Redesigning a minibinder against Helicobacter Cas2

A methionine on a beta strand marked the middle of this site on the CRISPR-associated endoribonuclease Cas2 from Helicobacter, with other nonpolar side chains nearby and charged ones on either side. The binder was an 89-residue minibinder that faced it with helices 1 and 3. Every structure and outcome below was computed, and none was measured.

Target sequence: MEEKFMRVLVMFDMPTSTKEDRKASAKFRKDLIKEGFMMLQFSVYMRICKGVASANNHIDRLYLYLPRKGHIRALILTEKQFDNMRLLLGQKSECERANAPRQLTLF

Starting binder: SEERRRRVRAYLRDMIDDMQFIADVDLKKVRANHPDAEAEVEEARRLRRRARRLFRSVDDGDDAEATLRRVLTYLQEAAQILLDVYMNR

The two are predicted to dock like this:
């Protein structure tokens, strides 16, 4: 069986009103980075996985790091589905690190 | 313990391999779709070359874990640069 590359999106909201809540949020973000996820947006992280089995394994591993409060969702996408994600708002001046054209938003 | 150190080093080596693969995926996407992002591509490639040279110098000495973490940091920075170009441009 040939494995396809999959993208795992992890999306969350977590309370930040107390110092303890903010520490839990920071720890979860750090744990995502340690597991190979990269930040797509402030509360949306993404990992590339070498197939569906790998994607499911990485989602299962997140149970080791779950905070006590909030909502955390994971979605497995094909590369085509990920490529079709549209950037509806975002400015180059706000993201000066990259000067690429917005041609990806047309996929 | 020595067993813990071995497990941590194995984990780091496995993650390093993953991050090189991850960067390769997005590098191809960026080069195909963002020809004017040459500066970002070159920065990511410099980071990856630096990581590879540092990775090849790793021995089994006491500082191996710290060196492997530095290698991983370079690769994660490179992968993040490429992702930002691919998704935010």
């Amino acid at each position: 069986m040939e494995e396809k590359f999959m993208r795992v999106l992890v999306m969350f909201d977590m309370p930040t009103s107390t110092k303890e809540d903010r520490k839990a949020s920071a720890k979860f973000r750090k744990d995502l980075i340690k597991e190979g996820f990269m930040m797509l947006q402030f509360s949306v992280y993404m990992r590339i996985c070498k197939g569906v089995a790998s994607a499911n394994n990485h989602i299962d591993r997140l149970y080791l790091y779950l905070p006590r409060k909030g909502h955390i969702r994971a979605l497995i996408l094909t590369e085509k589905q990920f490529d079709n994600m549209r950037l509806l708002l975002g400015q180059k001046s706000e993201c000066e690190r990259a000067n690429a054209p917005r041609q990806l938003t047309l996929f | 313990s020595e067993e813990r150190r071995r497990r941590v080093r194995a984990y780091l080596r496995d993650m390093i391999d993953d991050m090189q693969f991850i960067a390769d995926v997005d590098l191809k996407k960026v080069r195909a779709n963002h020809p004017d992002a040459e500066a970002e591509v070159e920065e990511a490639r410099r980071l990856r070359r630096r990581a590879r040279r540092l990775f090849r110098s790793v021995d089994d000495g006491d500082d191996a874990e710290a060196t492997l973490r530095r290698v991983l940091t370079y690769l994660q920075e490179a992968a993040q640069i490429l992702l930002d170009v691919y998704m935010n441009r």

Each round made one or two swaps in the parent, meaning the best design up to that point. Swaps always refer to binder residues.

1. The opening swap was Y86L, in helix 3, where the tyrosine had rested against target F82 and hydrogen-bonded to target D83. Predicted binding was stronger, and the variant became the parent. The leucine made no consistent contact, the binder shifted its pose, and binder K29 lost its packing against target E79. Lost contacts hardly explain a gain, but removing the bulky ring may have let the binder settle better.

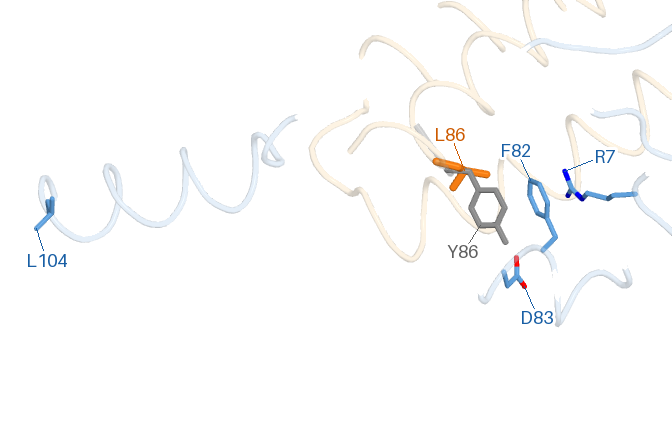
Y86L near target F82 and D83, with the old side chain in gray, the new one in orange and target residues in blue. Throughout, dashed lines are the polar contacts of just the one model drawn; the description keeps to bonds found in a majority of the models.

2. Next came D17S+A79E. D17 in helix 1 had only grazed target K50, while A79 in helix 3 lay against target M38, the central methionine. The modelled interface deteriorated sharply, and the parent stayed. S17 hydrogen-bonded to K50, binder E79 still met M38, and binder Y11 and M19 picked up contacts with target H58 and M38, respectively. A carboxylate pressed against a methionine would be costly to strip of water, which makes A79E the likelier culprit, though it was not tested alone.

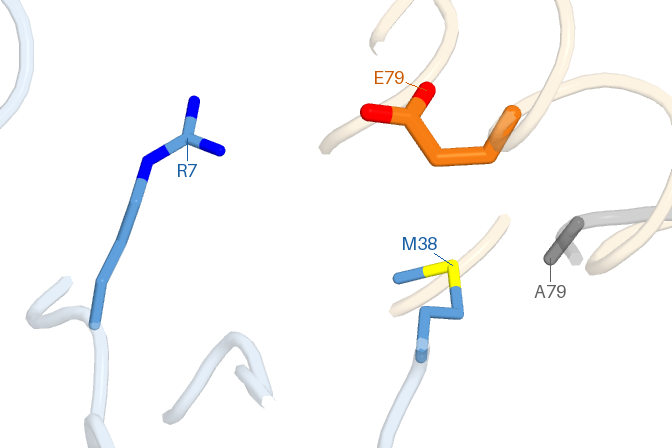
A79E shown with target M38 and R7.

3. Q76M+N88H changed two residues of helix 3. Q76 had hydrogen-bonded to the backbone of target I33, and N88 had brushed target Q91. Predicted binding was about the same, so neither swap was kept. M76 traded the hydrogen bond for packing against I33, and H88 leaned on target K92. Either that bond was worth little or the new packing made up for it.

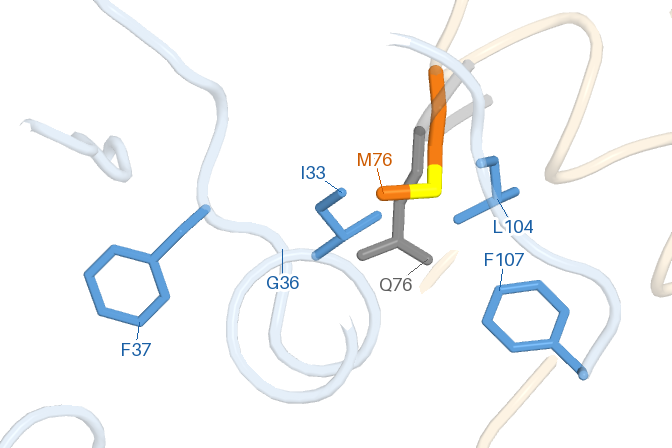
Q76M beside target I33, G36 and F37.

4. In F21Y+R89Q, the helix 1 phenylalanine had been nestled against target F5 and I48, and the terminal arginine had made glancing contact with target S93. The pair was computed to be unfavorable and was dropped. Y21 kept the same partners, Q89 skimmed target L87, and binder D17 gained a salt bridge to target K50. The contacts give no clear cause; the added hydroxyl may have suited the nonpolar patch poorly, or the lost arginine may have mattered.

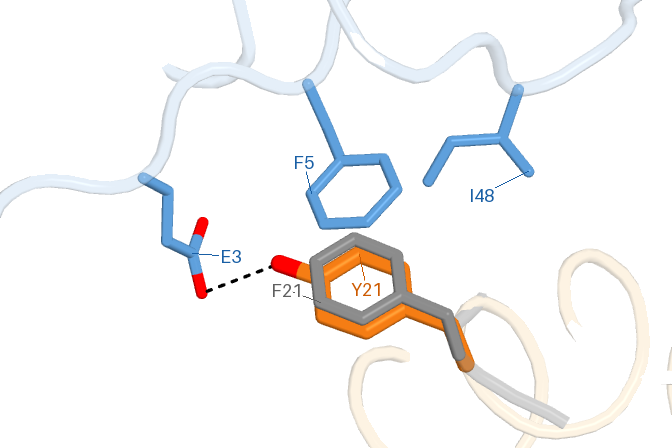
F21Y with target F5, I48 and E3.

5. Both swaps in I22G+L27E fell in helix 1. I22 had been wedged among target R7, M38, M46 and I48, whereas L27 had no regular partner. The modelled interface improved, and both were carried forward. G22 only brushed I48 and E27 stayed clear of the target, but other contacts appeared: binder D14 formed a salt bridge with target K50, D17 lay against that lysine, and binder M15 reached target G36. Glycine usually costs helix stability, so the extra room may have paid for it by allowing a closer fit. E27 could also have contributed, as a more soluble surface residue.

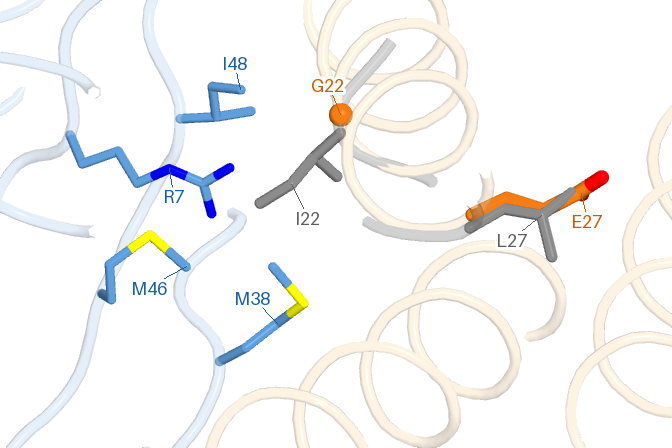
I22G+L27E, drawn with target R7, M38, M46 and I48.

6. Q76N+A79G shortened two side chains in helix 3, the glutamine that bonded to the backbone of target I33 and the alanine against target M38. This was computed to be favorable, and it gave the new parent. N76 lightly touched target I33, F37 and M38, and G79 just reached M38. The D14 salt bridge and the D17 packing at target K50 disappeared. The contacts do not account for the gain, but less bulk here may have seated the helix better over the strand. Neither swap can be credited alone.

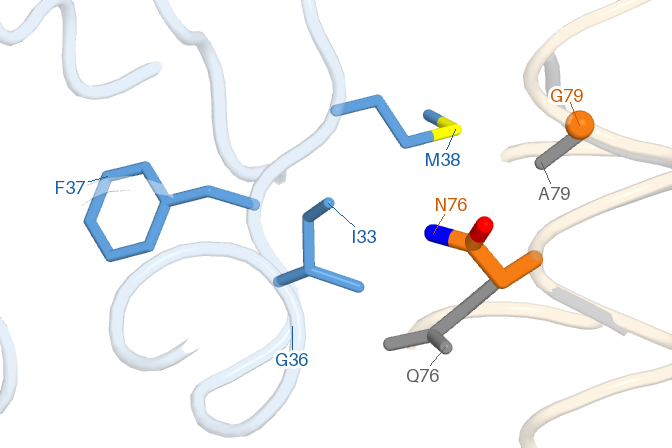
Q76N+A79G facing target I33, G36, F37 and M38.

7. The round with D26E+L83R altered a residue on each contacting helix. D26 had formed a salt bridge with target R7, and L83 had sat among target M38, L40 and M46. Predicted binding was much weaker, and the pair was discarded. E26 kept the bridge and added contact with target I48. R83 lay against target L40 and F82 but brought its positive charge close to R7, and binder Q80 lost its hydrogen bond to the backbone of target M39. Charge repulsion in place of nonpolar packing probably did most of the damage.

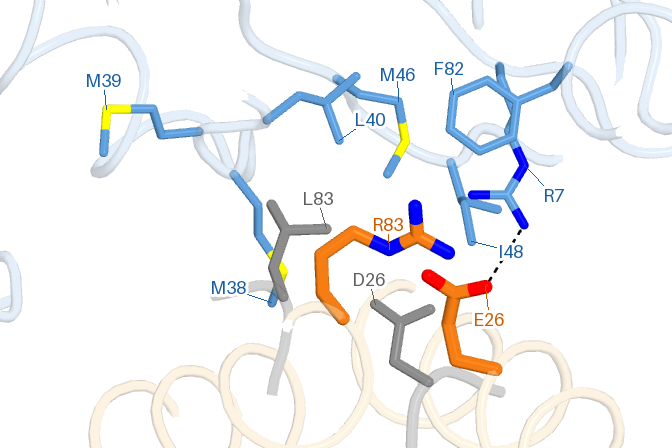
L83R+D26E with target R7, M38, L40, M46, I48 and F82.

8. D26R, on its own, reversed the charge of the aspartate paired with target R7. The modelled interface deteriorated severely, and the swap was not kept. The variant could not be placed on the target with confidence, so there were no new contacts to interpret. Replacing an attraction with two facing arginines is the natural inference.

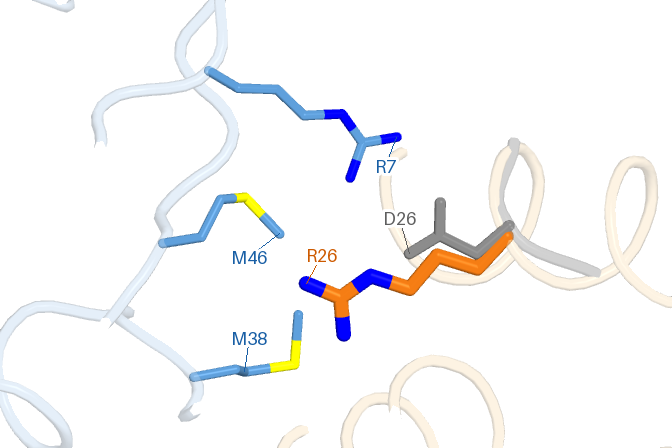
D26R laid onto the parent's pose, near target R7, M38 and M46.

9. N76D put a charge on the residue that loosely bordered target I33, F37 and M38. It was computed to be unfavorable, leaving the parent in place. D76 contacted F107 at the end of the target chain, and binder L83 lost touch with target M38. A carboxylate may be poorly suited to this edge of nonpolar side chains and backbone carbonyls.

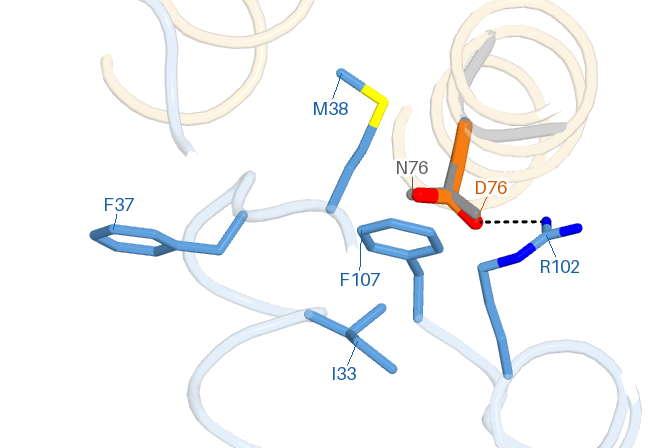
N76D with target I33, F37, M38 and F107, the old binder laid onto the new pose.

10. N76V tried a nonpolar residue at the same spot beside target I33, F37 and M38. Predicted binding was weaker, and the asparagine stayed. Valine touched those residues just as lightly, while binder M19 met target G36 and binder D26 came near the like charge of target E79. Since methionine had seemed tolerable here in round 3, in an earlier parent, the trouble may have been valine's branched shape, which helices accommodate poorly.

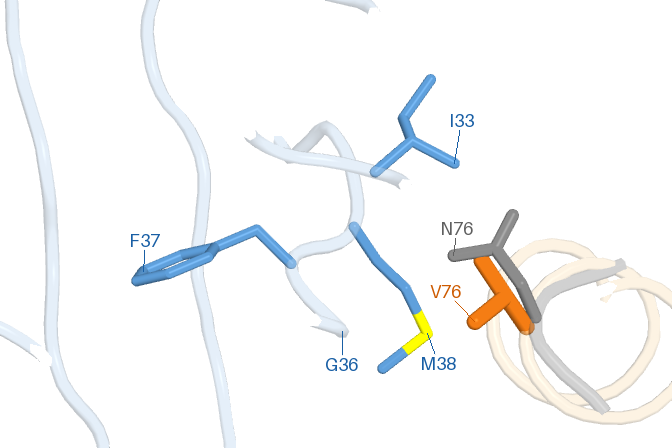
N76V by target I33, G36, F37 and M38, with the old binder superposed on the new pose.

11. K28A removed a helix 1 lysine that had no lasting contact with the target. The modelled interface was essentially unchanged, and the parent was retained. The alanine made no contact either, as expected of a position outside the binding surface.

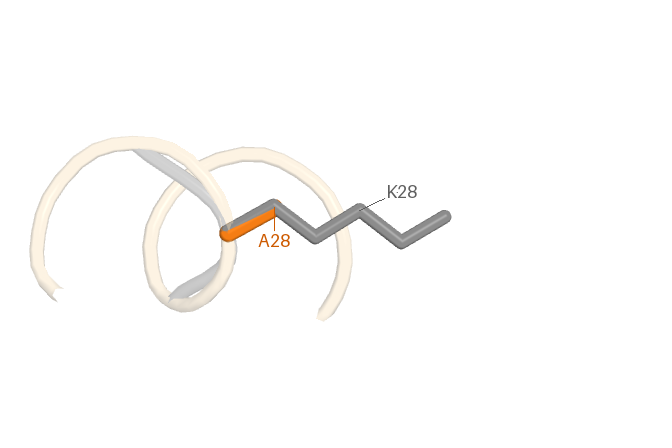
K28A, with the old binder laid onto the new pose and no target residue close enough to draw.

12. V25I+L83W enlarged two nonpolar residues, V25 against target F5 and L83 against target M38, L40 and M46. The combination was computed to be strongly unfavorable and went no further. I25 still met F5, and W83 kept the leucine's partners while adding target F82. A wider set of contacts evidently did not mean a better fit. The indole may have propped the surfaces apart, although V25I could share the blame.

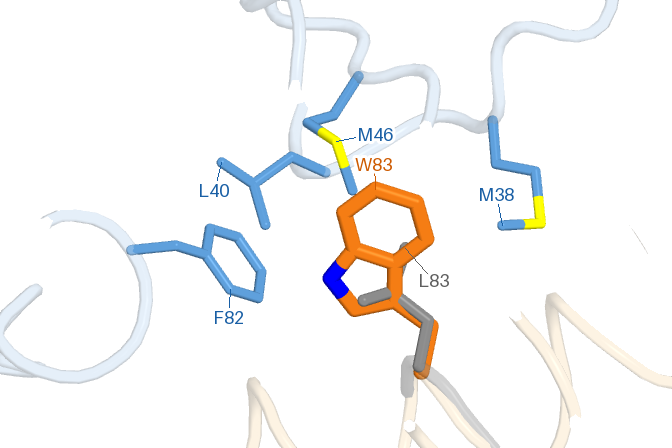
L83W among target M38, L40, M46 and F82, with the old binder laid onto the new pose.

13. M15E replaced the helix 1 methionine that lay along target K34, E35 and G36. Predicted binding came out weaker, so methionine remained. E15 formed a salt bridge with target R47 and a hydrogen bond with target H58, and binder M19, N76 and L83 also gained contacts. Polar bonds must compete with water, and these presumably did not repay the loss of the methionine's packing.

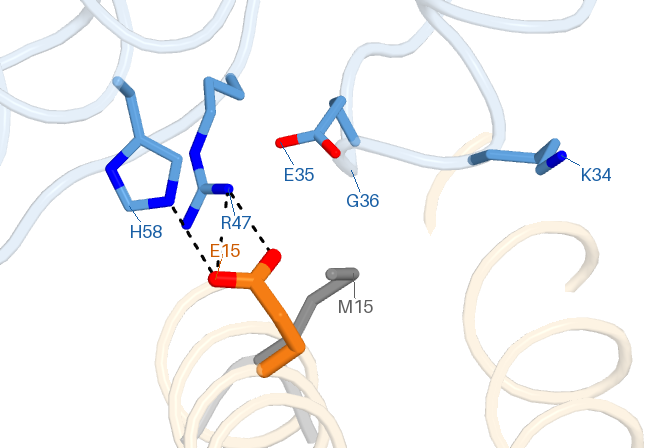
M15E with target K34, E35, G36, R47 and H58.

14. G22W+L83I changed the glycine that skimmed target I48 and the leucine set among target M38, L40 and M46. The modelled interface deteriorated drastically, and both swaps were rejected. No reliable pose emerged. Tryptophan probably could not fit where the helix passed close to the target, which would agree with round 5, but the effect of isoleucine at 83 was not separated.

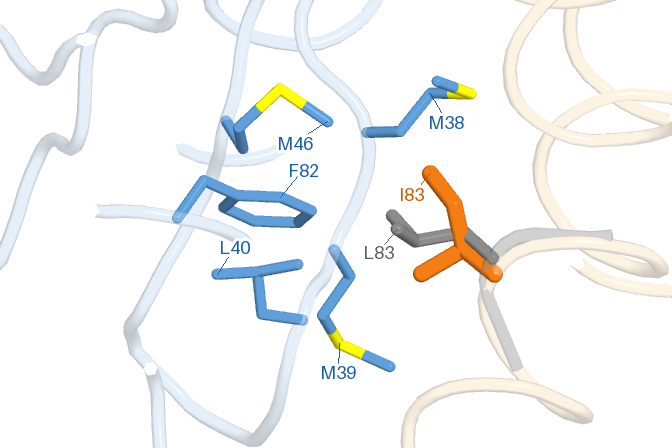
L83I placed on the parent's pose, near target M38, L40, M46 and F82.

15. D84E lengthened a helix 3 aspartate that had been at the fringe of target M39. Predicted binding hardly moved, and the swap was not adopted. E84 had no consistent partner, suggesting that the original contact contributed little.

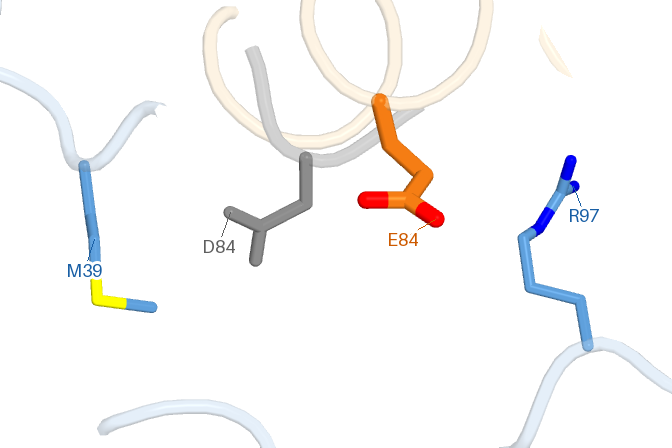
D84E shown with target M39 and R97.

16. K29V removed a helix 1 lysine that formed salt bridges with target E79 and D83, although it also sat near the positive target R7. The swap was computed to be unfavorable, and the lysine was kept. Valine lost contact with the target, while binder D14 regained its bridge to target K50. The attraction to the acidic pair apparently outweighed any repulsion from R7.

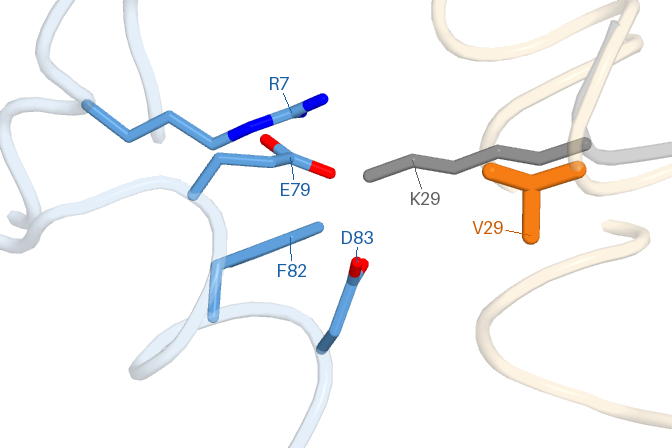
K29V opposite target R7, E79, F82 and D83.

17. D26N kept the size of the aspartate bridging to target R7 but removed its charge. The modelled interface deteriorated, and the parent stood. N26 still hydrogen-bonded to R7. Among other rearrangements, binder D18 lost its bridge to target K50 and binder L83 left target M46. Together with the larger loss for D26R, this suggests that the negative charge itself mattered.

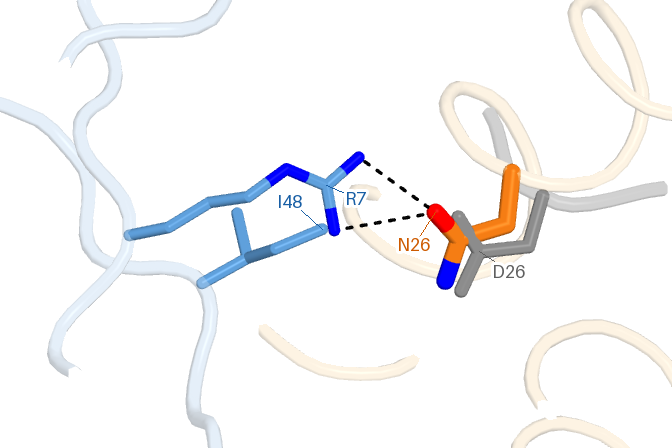
D26N next to target R7 and I48.

18. K29Y+L83M replaced the lysine paired with target E79 and D83 and the leucine against target M38, L40 and M46. Predicted binding was weaker, and neither was carried on. Y29 hydrogen-bonded to target E79 and rested against target F82 and D83, while M83 retained only L40. Both the missing salt bridges, as with K29V, and the thinner packing were plausible causes.

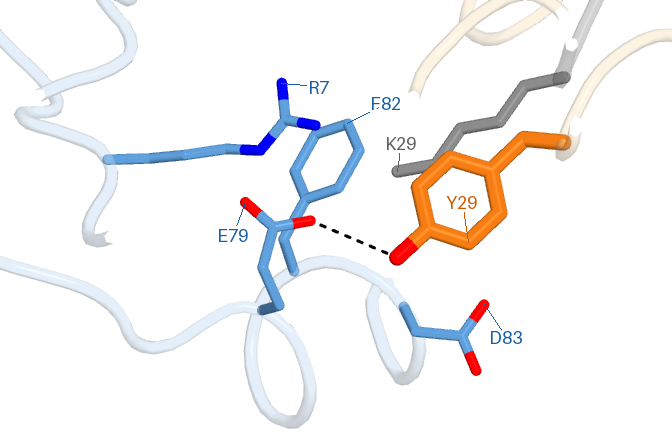
K29Y with target R7, E79, F82 and D83.

19. In D17A+Q80R, D17 had by now formed a salt bridge with target K50, and Q80 in helix 3 had hydrogen-bonded to the backbone of target M39. The pair was computed to be unfavorable, and the parent was unchanged. A17 made no contact and R80 only grazed target M38, though binder M19, N76 and L83 gained contacts. Each swap removed a polar interaction, so either could have been responsible.

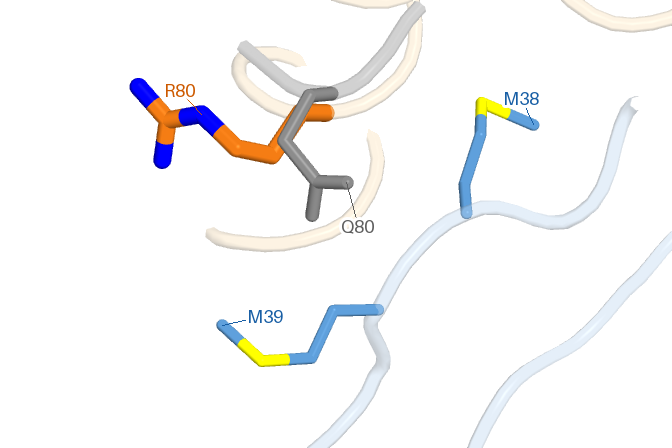
Q80R near target M38 and M39.

The best design overall was the one from round 6, carrying I22G+L27E+Q76N+A79G+Y86L. Its predicted binding was much stronger than that of the starting binder, and its interface was modelled with confidence.

Final binder: SEERRRRVRAYLRDMIDDMQFGADVDEKKVRANHPDAEAEVEEARRLRRRARRLFRSVDDGDDAEATLRRVLTYLNEAGQILLDVLMNR

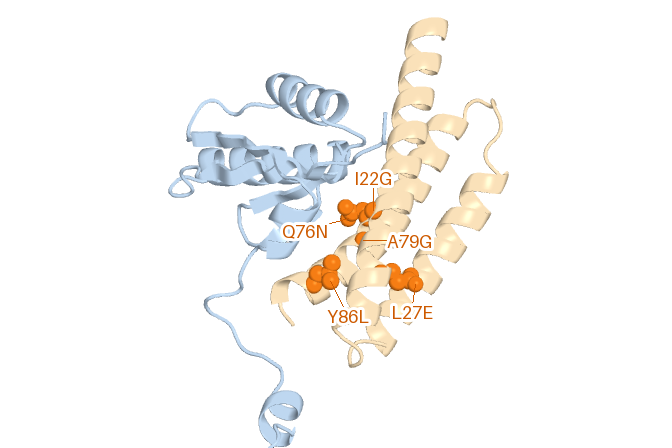
The whole final complex, with the target in pale blue, the binder in pale orange and side chains that differ from the start as orange spheres.

For this target, the predictions favored a nonpolar core of modest bulk with matched charges around it. Binder L83 covered target M38, L40 and M46, binder M87 met target L40, F82 and M85, and binder F21 and V25 covered target F5. Every variant replacing L83 fared worse, though each carried a second swap. The favored designs had glycine at binder 22 and 79, asparagine at 76 and leucine at 86, all smaller than the residues they replaced.

Around that core, single swaps supported an acid at binder 26 for target R7, a lysine at 29 for target E79 and D83, and a methionine at 15 along target K34 to G36. The final model also paired binder D17 with target K50, binder D18 with target R47 and K50, binder Y11 with target E35 and R61, and binder Q80 with the backbone of target M39, although none of these was tested in isolation. The predictions argued against positive charge facing target R7, acids at binder 15, 76 and probably 79, valine at 76, and probably tryptophan at 22 or 83.